We start with a 75-residue minibinder set against a STAS domain-containing protein from Streptomycetaceae.

The target reads: MASFDRIAPPVAPAPDLKACTASAGEAVTCSFAGNLHLDSEDQVGLTLREAIGRRPAVLAVDLSAVQVFTSSGLNALLVARRAAHAEGVPMVLVAPSRSVWRVLQITEAHLVLPVFPTVEQALAHQGASNRGASPSPSDAYGV

The starting binder reads: DFKKMSKEEAESLVEKIKKSFKSKSELEKFRRELLRAQVEGDESAEAFKSFFGPGFSAEQIFKLLFEIIIMLFDD

This is the structural model for those sequences.
């Protein structure tokens, strides 16, 4: 029961989506099961915004149990990416299901949302070597 | 994902987008610009305005256009 002591605000849960948030060390993992589409978009966004607010060293989004993934699901992830970027929180995707991966490739969103096959690999890339050393957000505004 | 839009309106929009691009390369450039605009939060991106009237928010436009992109490339 490590990470849900702060239940999301009273946004009604989408009936075809299950969302779980877990903390392990300095990482937070949000796992979604079912459908990420128009009717679940708000729940996905709220779940991710809450996780970003904890300022983890890495936010991993596990999409392995996602069956339906539409442009509304993609929009929720890209909006969350912008929020995570503004807070200095690395956000990565983990183990996207076949349907999620296909949408990411078609839209090329995998170029801006790093994808890893496992949470462990995502943490090794994001949390181990360059967490505080990445210059990109600070340097980009200097141009 | 066309909850705000009727099936007939969605089908007309898909045809409008298909006819606006003369090559796969043009459609791929549009796709890239759409992603950039969403990532940067660029609500004024000119690539979107020709497809919609003033009653659509930037977020609604992004979702509709991405859904159409998914349908067009999903073979």
């Amino acid at each position: 029961m490590a990470s849900f002591d702060r239940i999301a605000p009273p946004v009604a849960p989408a009936p075809d989506l299950k969302a779980c948030t877990a903390s392990a060390g300095e990482a937070v993992t949000c796992s979604f099961a079912g459908n990420l589409h128009l009717d679940s978009e708000d729940q996905v966004g709220l779940t991710l915004r809450e996780a970003i607010g904890r300022r983890p060293a890495v936010l991993a989004v596990d999409l392995s149990a996602v069956q339906v993934f539409t442009s509304s699901g993609l929009n929720a992830l890209l909006v969350a990416r912008r929020a995570a970027h503004a807070e200095g929180v690395p956000m990565v995707l983990v183990a996207p299901s076949r349907s999620v991966w296909r949408v990411l490739q078609i839209t090329e969103a995998h170029l801006v949302l790093p994808v890893f096959p496992t949470v462990e690999q995502a943490l090794a890339h994001q949390g181990a070597s360059n967490r505080g050393a990445s210059p990109s957000p600070s340097d980009a505004y200097g141009v | 994902d066309f909850k705000k839009m009727s099936k007939e309106e969605a089908e007309s929009l898909v045809e409008k987008i298909k006819k606006s691009f003369k090559s796969k390369s043009e459609l791929e450039k549009f796709r890239r610009e759409l992603l950039r605009a969403q990532v940067e939060g660029d609500e004024s991106a000119e690539a979107f305005k020709s497809f919609f009237g003033p009653g659509f928010s930037a977020e609604q436009i992004f979702k509709l256009l991405f859904e159409i992109i998914i349908m067009l490339f999903d073979d």

The binder leans on the target mainly with its second and fourth helices. The second lies against the target's L78 and the stretch from I106 to V112, and the fourth runs from the target's E41 and N75, past S71, to R102. Every structure and binding effect here comes from computation, with nothing measured. Each round makes replacements in the best binder so far, which we call the reference.

Round one makes F66→L and F73→M in the fourth helix, where F66 rests on the target's L74 and T107, and F73 on its I106. Versus the reference, the variant is predicted to bind about equally well, so we keep the original. L66 trades the target's L74 for S71, and M73 still meets I106. Neither position seems to need an aromatic ring.

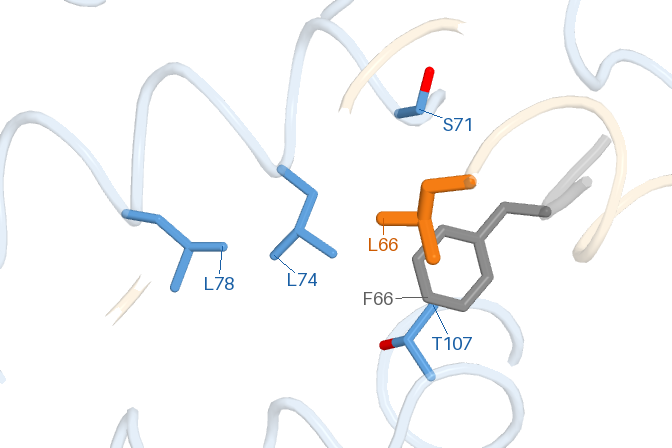
F66→L beside the target's S71, L74, L78 and T107, with the old side chain gray, the new one orange and target residues blue. Here and below, any dashes link polar atoms that lie close in one sampled model; the text follows the consensus of the predictions, so the two can differ.

Round two pairs R32→E with I69→L. R32, in the second helix, forms a salt bridge with the target's E108, while I69, in the fourth, only grazes its I106. Next to the reference, this variant is predicted to bind far worse, and we drop it. It has no reliable pose to inspect, but putting a negative charge opposite E108 plausibly turns attraction into repulsion.

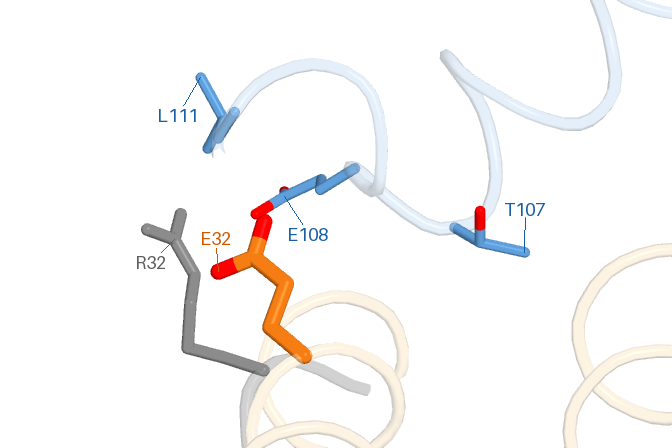
R32→E, overlaid on the earlier pose, near the target's T107, E108 and L111.

Round three brings D1→E and L35→N. The terminal D1 hydrogen-bonds to the target's L38 backbone and T70 to S72, and L35, in the second helix, sits against its L78, E108 and A109. Assessed against the target, the pair gives a large predicted loss in affinity and no dependable pose. Burying a polar amide on that largely nonpolar patch could be costly, though the longer side chain at position 1 may contribute.

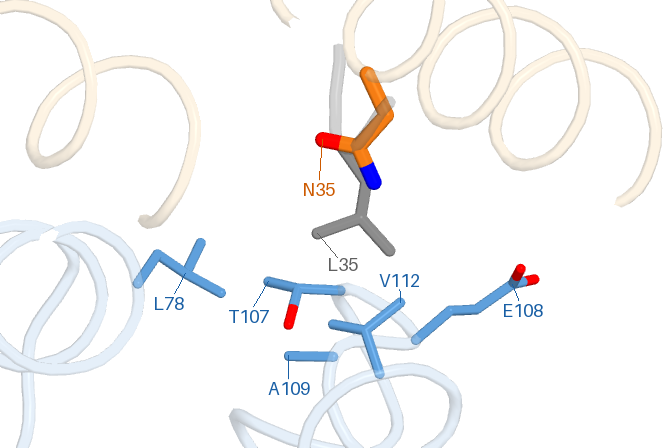
L35→N, overlaid on the earlier pose, among the target's L78, E108, A109 and V112.

Round four tries D1→K with I70→A. D1 has the hydrogen bonds we just saw, and I70, in the fourth helix, nestles against the target's S71, V103 and T107. With these replacements, the complex is predicted to form far less readily, and its arrangement is uncertain. Alanine would leave a hollow where isoleucine was, and lysine cannot accept hydrogen bonds as aspartate does. Either could matter.

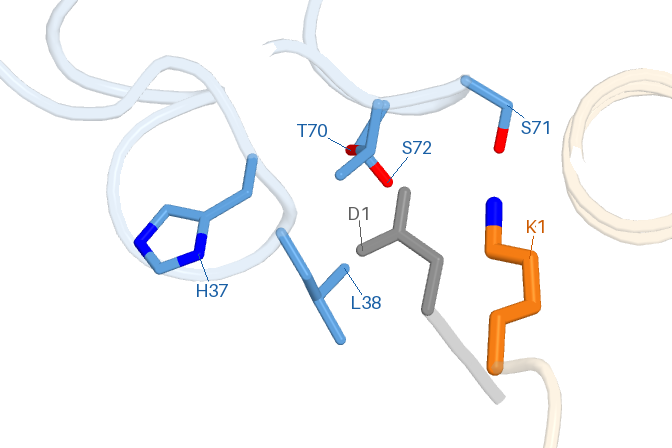
D1→K, overlaid on the earlier pose, near the target's H37, L38, T70, S71 and S72.

Round five combines R31→K with R32→E. Both arginines pair with the target's E108, and R31 also lies on its T107 and hydrogen-bonds to its I106 backbone. The binder is now expected to engage the target far less readily, again without a trustworthy pose. Lysine keeps the charge but lacks arginine's broad hydrogen-bonding head. R32→E has now featured in two large losses, which makes it a suspect, although it never appears alone.

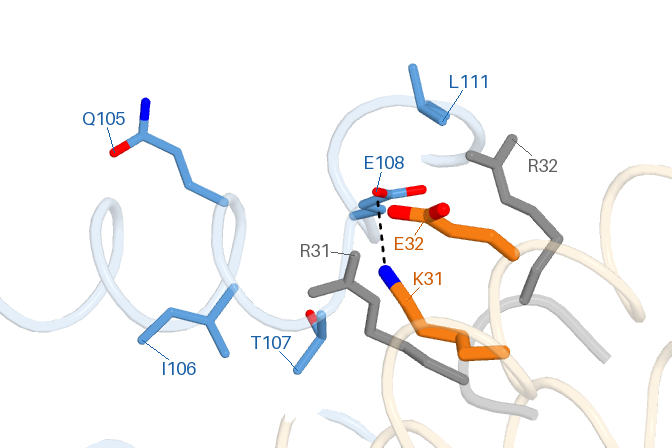
R31→K and R32→E beside the target's I106, T107 and E108.

Round six makes A45→T, in a loop with no lasting target contact, and F66→M, at the ring that rests on the target's L74 and T107. Versus the reference, the variant is predicted to bind better, and it becomes our new reference. M66 meets the target's S71 and T107, while the binder's F62 settles on N75 and L78. Flexible methionine may let the helix seat more comfortably. But leucine touched the same residues without a gain, so the contacts leave this partly unexplained, and T45 may share the credit.

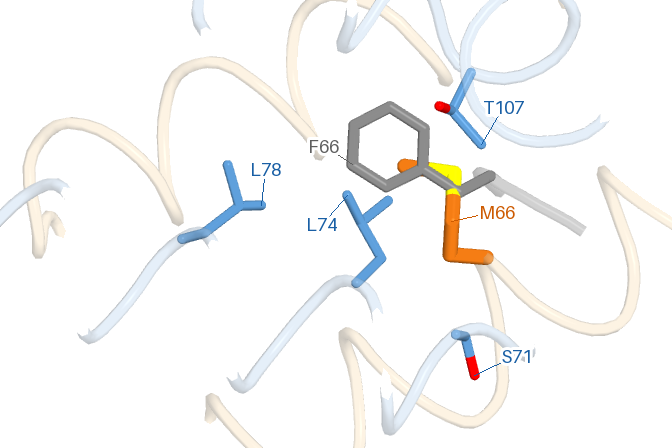
F66→M beside the target's S71, L74, L78 and T107.

Round seven brings L35→F, F62→I and E67→D. L35 and F62 both touch the target's L78, and E67, in the fourth helix, hydrogen-bonds to the side chain and backbone of its S71. Next to the reference, this variant is predicted to bind far worse, with no convincing pose. Enlarging one residue and shrinking another may spoil the fit around L78, but we cannot separate the three effects.

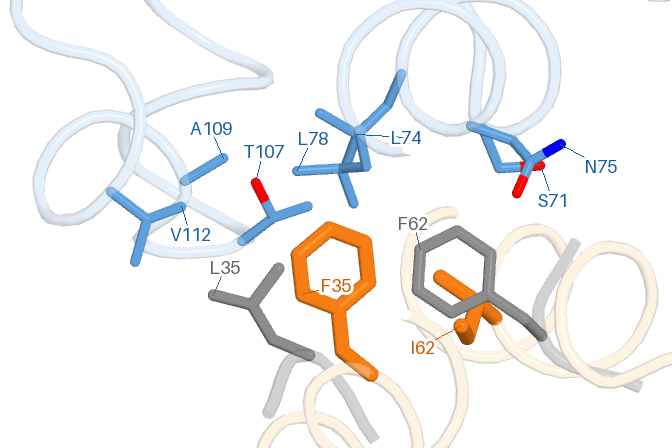
L35→F and F62→I, overlaid on the earlier pose, near the target's N75, L78, A109 and V112.

Round eight tries D1→V, K3→W and Q60→I. In this reference D1 merely brushes the target's L38, and neither K3 nor the fourth helix's Q60 holds a contact. The computed result is essentially no change in affinity, so the reference stands. None of the new side chains settles on the target, suggesting that added hydrophobic surface does little without a partner. Aspartate at position 1 looks dispensable here.

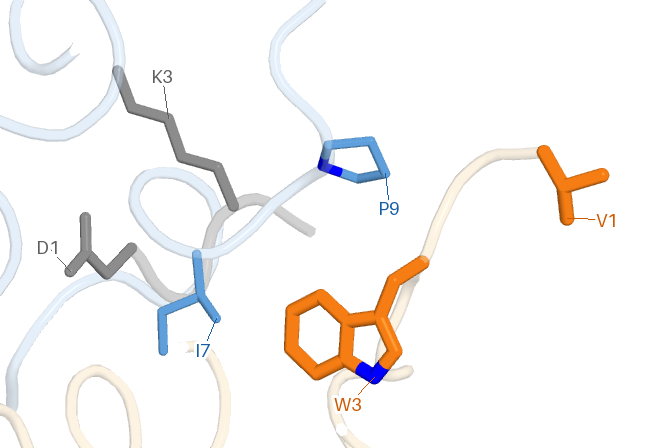
K3→W and D1→V, with the old binder overlaid on the new pose, near the target's I7 and P9.

Round nine pairs K3→N, at a residue with no regular partner, with E67→D, at the acid that grips the target's S71. With these replacements, the complex is predicted to form about as readily, and we leave them behind. N3 touches the target's L38, and D67 preserves the hydrogen bonds to S71. The shorter acid apparently suffices, which shifts suspicion for round seven toward positions 35 and 62.

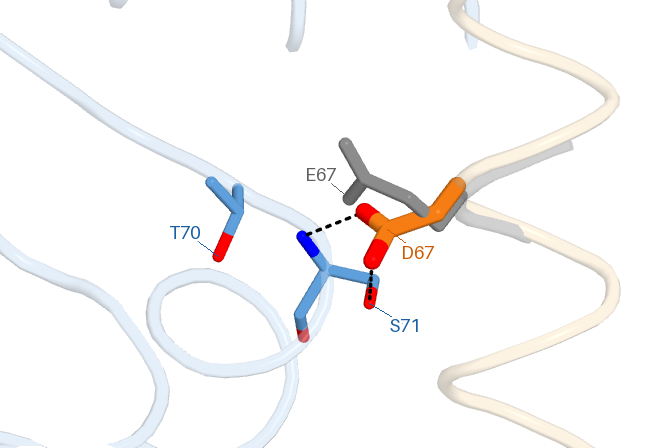
E67→D beside the target's T70 and S71.

Round ten makes K3→Q and K63→Y. K3 is still unengaged, while K63, in the fourth helix, forms a salt bridge with the target's E41 and lies along its S72 and N75. The binder is now expected to engage the target far less readily. Q3 finds no partner. Y63 touches the target's L38, S71 and S72 and keeps a backbone hydrogen bond to S71, but the salt bridge is gone. Since position 3 has tolerated other replacements, that lost charge is the likelier cause.

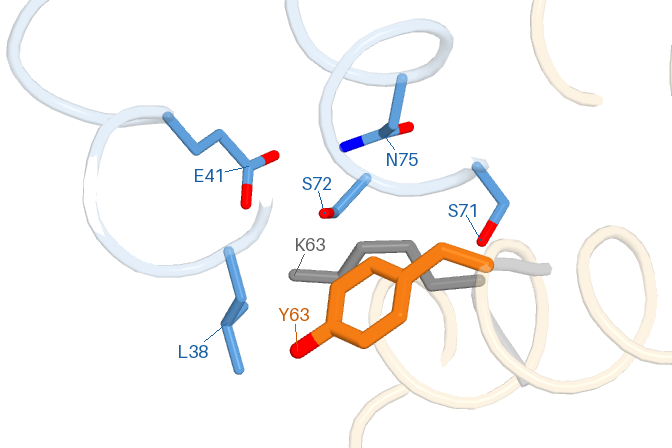
K63→Y among the target's L38, E41, S71, S72 and N75.

Round eleven combines Q38→M, E40→N and F73→L. In the second helix, Q38 hydrogen-bonds to the target's N75 and rests on its L78, and E40 skims its R82. F73 covers its I106. Versus the reference, the variant is predicted to bind better, and all three replacements go forward. M38 lies across the target's N75 and L78, keeping a backbone hydrogen bond to R82, while N40 and L73 touch what their predecessors did. The binder's V39 takes over from L35 on L78. A nonpolar residue may suit that leucine better than an amide, though no replacement is tested alone.

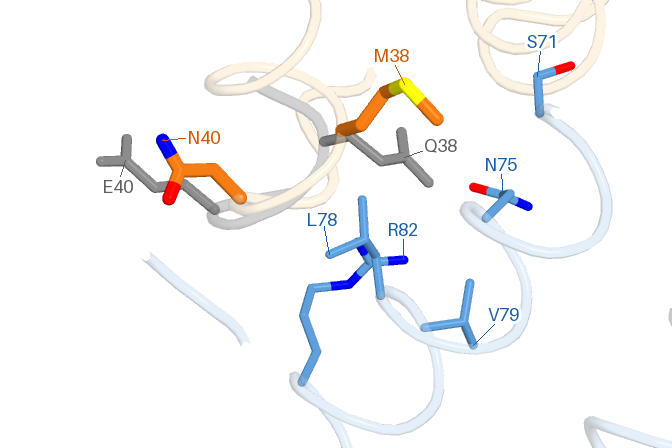
Q38→M and E40→N near the target's N75, L78, V79 and R82.

Round twelve tries K3→R and M66→Q. K3 now has a salt bridge to the target's D39, and M66 sits on its S71 and T107. Next to the reference, this variant is predicted to bind far worse, and no clear pose emerges. Arginine preserves the charge, so glutamine is the stronger suspect. It is close to methionine in size but polar, where phenylalanine, leucine and methionine have all been accommodated.

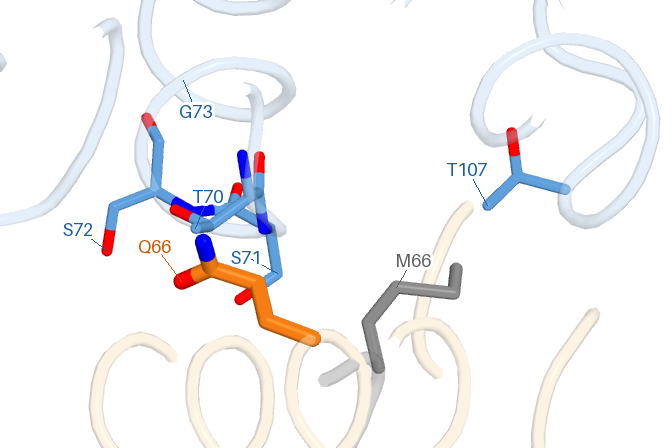
M66→Q, overlaid on the earlier pose, near the target's T70, S71 and T107.

Round thirteen makes K22→P in a loop and L64→I in the fourth helix, neither in sustained contact with the target. The calculation gives a gain in affinity, and this becomes the reference. The new residues also stay off the target, while the binder's E67 picks up the target's T70 and D1 lets it go. That hardly explains the gain. Proline might stiffen the loop, or isoleucine adjust the binder's internal packing.

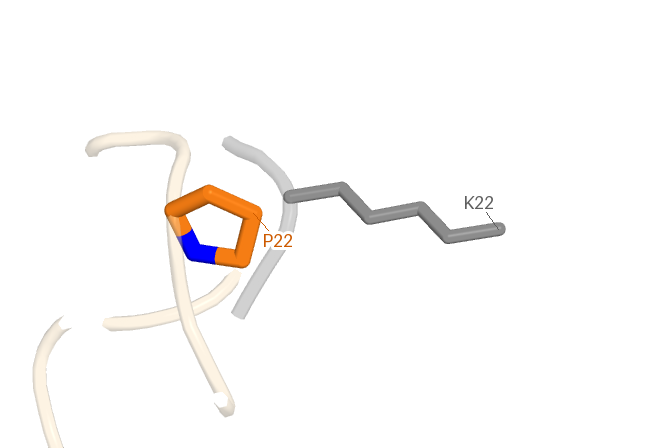
K22→P, with no target residue close enough to be drawn.

Round fourteen brings V39→F, G41→A and E67→D. V39, in the second helix, touches the target's L78 and bonds through its backbone to R82, which the loop residue G41 just grazes. E67 holds the target's T70 and S71. With these replacements, the complex is predicted to form less readily, so we set them aside. F39 leaves L78 for the target's R81 and V112, A41 still grazes R82, and D67 keeps S71 but loses T70. The binder's K63 and I70 also lose some packing. The bulky ring may be shifting the fit, though its companions could contribute.

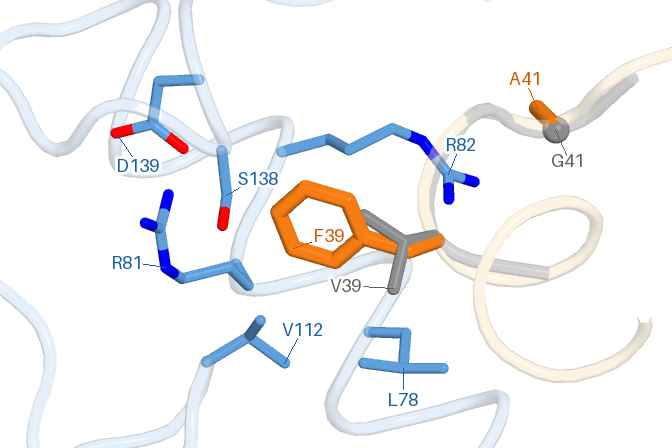
V39→F and G41→A, with the old binder overlaid on the new pose, near the target's L78, R81, R82 and V112.

Round fifteen pairs K4→P, near the binder's N-terminus, with E33→K in the second helix. Neither has a persistent target contact. The binder is expected to engage the target much as before, and the reference stays. The new residues make no contacts either, so even a charge reversal seems tolerable away from the interface.

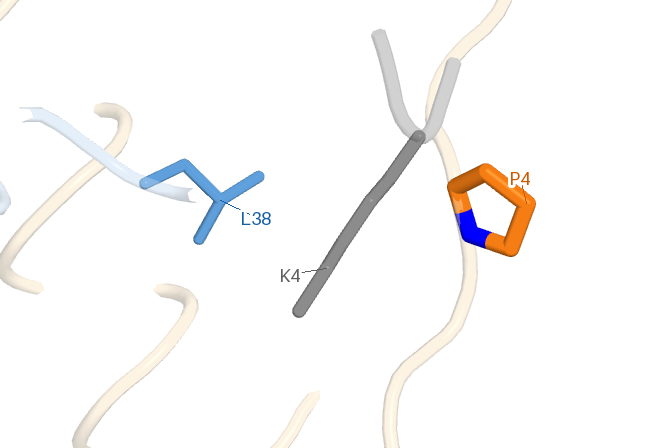
K4→P near the target's L38.

Round sixteen tries K4→P with K7→E in the first helix, both lysines being clear of the target. Versus the reference, the variant is predicted to bind about equally well, and we do not adopt it. P4 and E7 remain unengaged, which probably explains the indifference.

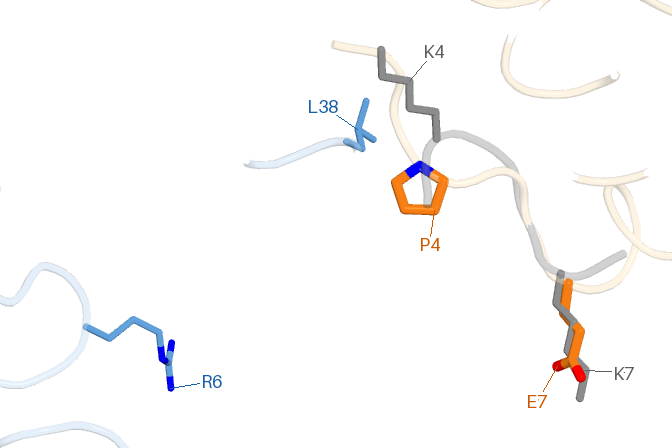
K4→P and K7→E near the target's R6 and L38.

Round seventeen combines K4→P, S50→G and E59→T. K4 and the third helix's S50 are off the interface. E59, in the fourth helix, hydrogen-bonds to the target's N75 but sits near its like-charged E41. Next to the reference, this variant is predicted to bind about as well, so nothing is carried forward. P4 and G50 find no partner, and T59 only brushes N75. Relief from repulsion may offset the lost hydrogen bond.

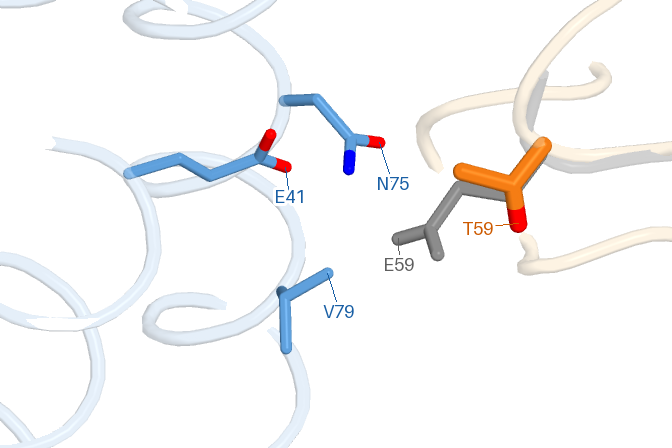
E59→T beside the target's E41, N75 and V79.

The best design overall is therefore the one from round thirteen, carrying K22→P, Q38→M, E40→N, A45→T, L64→I, F66→M and F73→L. It is predicted to bind far better than the start, with a confidently modelled interface.

Its sequence is: DFKKMSKEEAESLVEKIKKSFPSKSELEKFRRELLRAMVNGDESTEAFKSFFGPGFSAEQIFKILMEIIIMLLDD

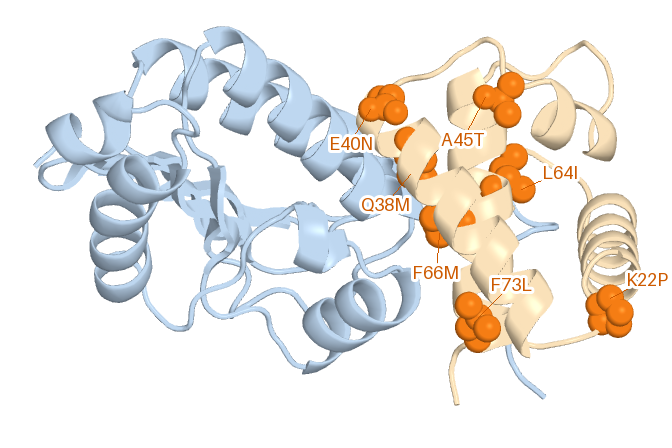
The final complex, with the target pale blue, the binder pale orange and side chains that differ from the start as orange spheres.

So what does this target want? The predictions favor moderately sized nonpolar side chains through the middle of the interface: M38 and V39 on the target's L78, L35 on its A109, and M66, I70 and L73 along its S71, V103, I106 and T107. Around these they favor complementary charges, with the binder's R31 at the target's E108, K63 at its E41, and D74 and D75 at its R102. An acid at binder position 67 supplies hydrogen bonds to the target's S71.

Remembering that the replacements always came in groups, the predictions argue against an acid at binder position 32, losing the positive charge at 63, polar residues at 35 or 66, bulky rings at 35 or 39, and trimming 70 to alanine. The binder's N-terminal residues appear more forgiving, while positions away from the target can still shift predicted binding.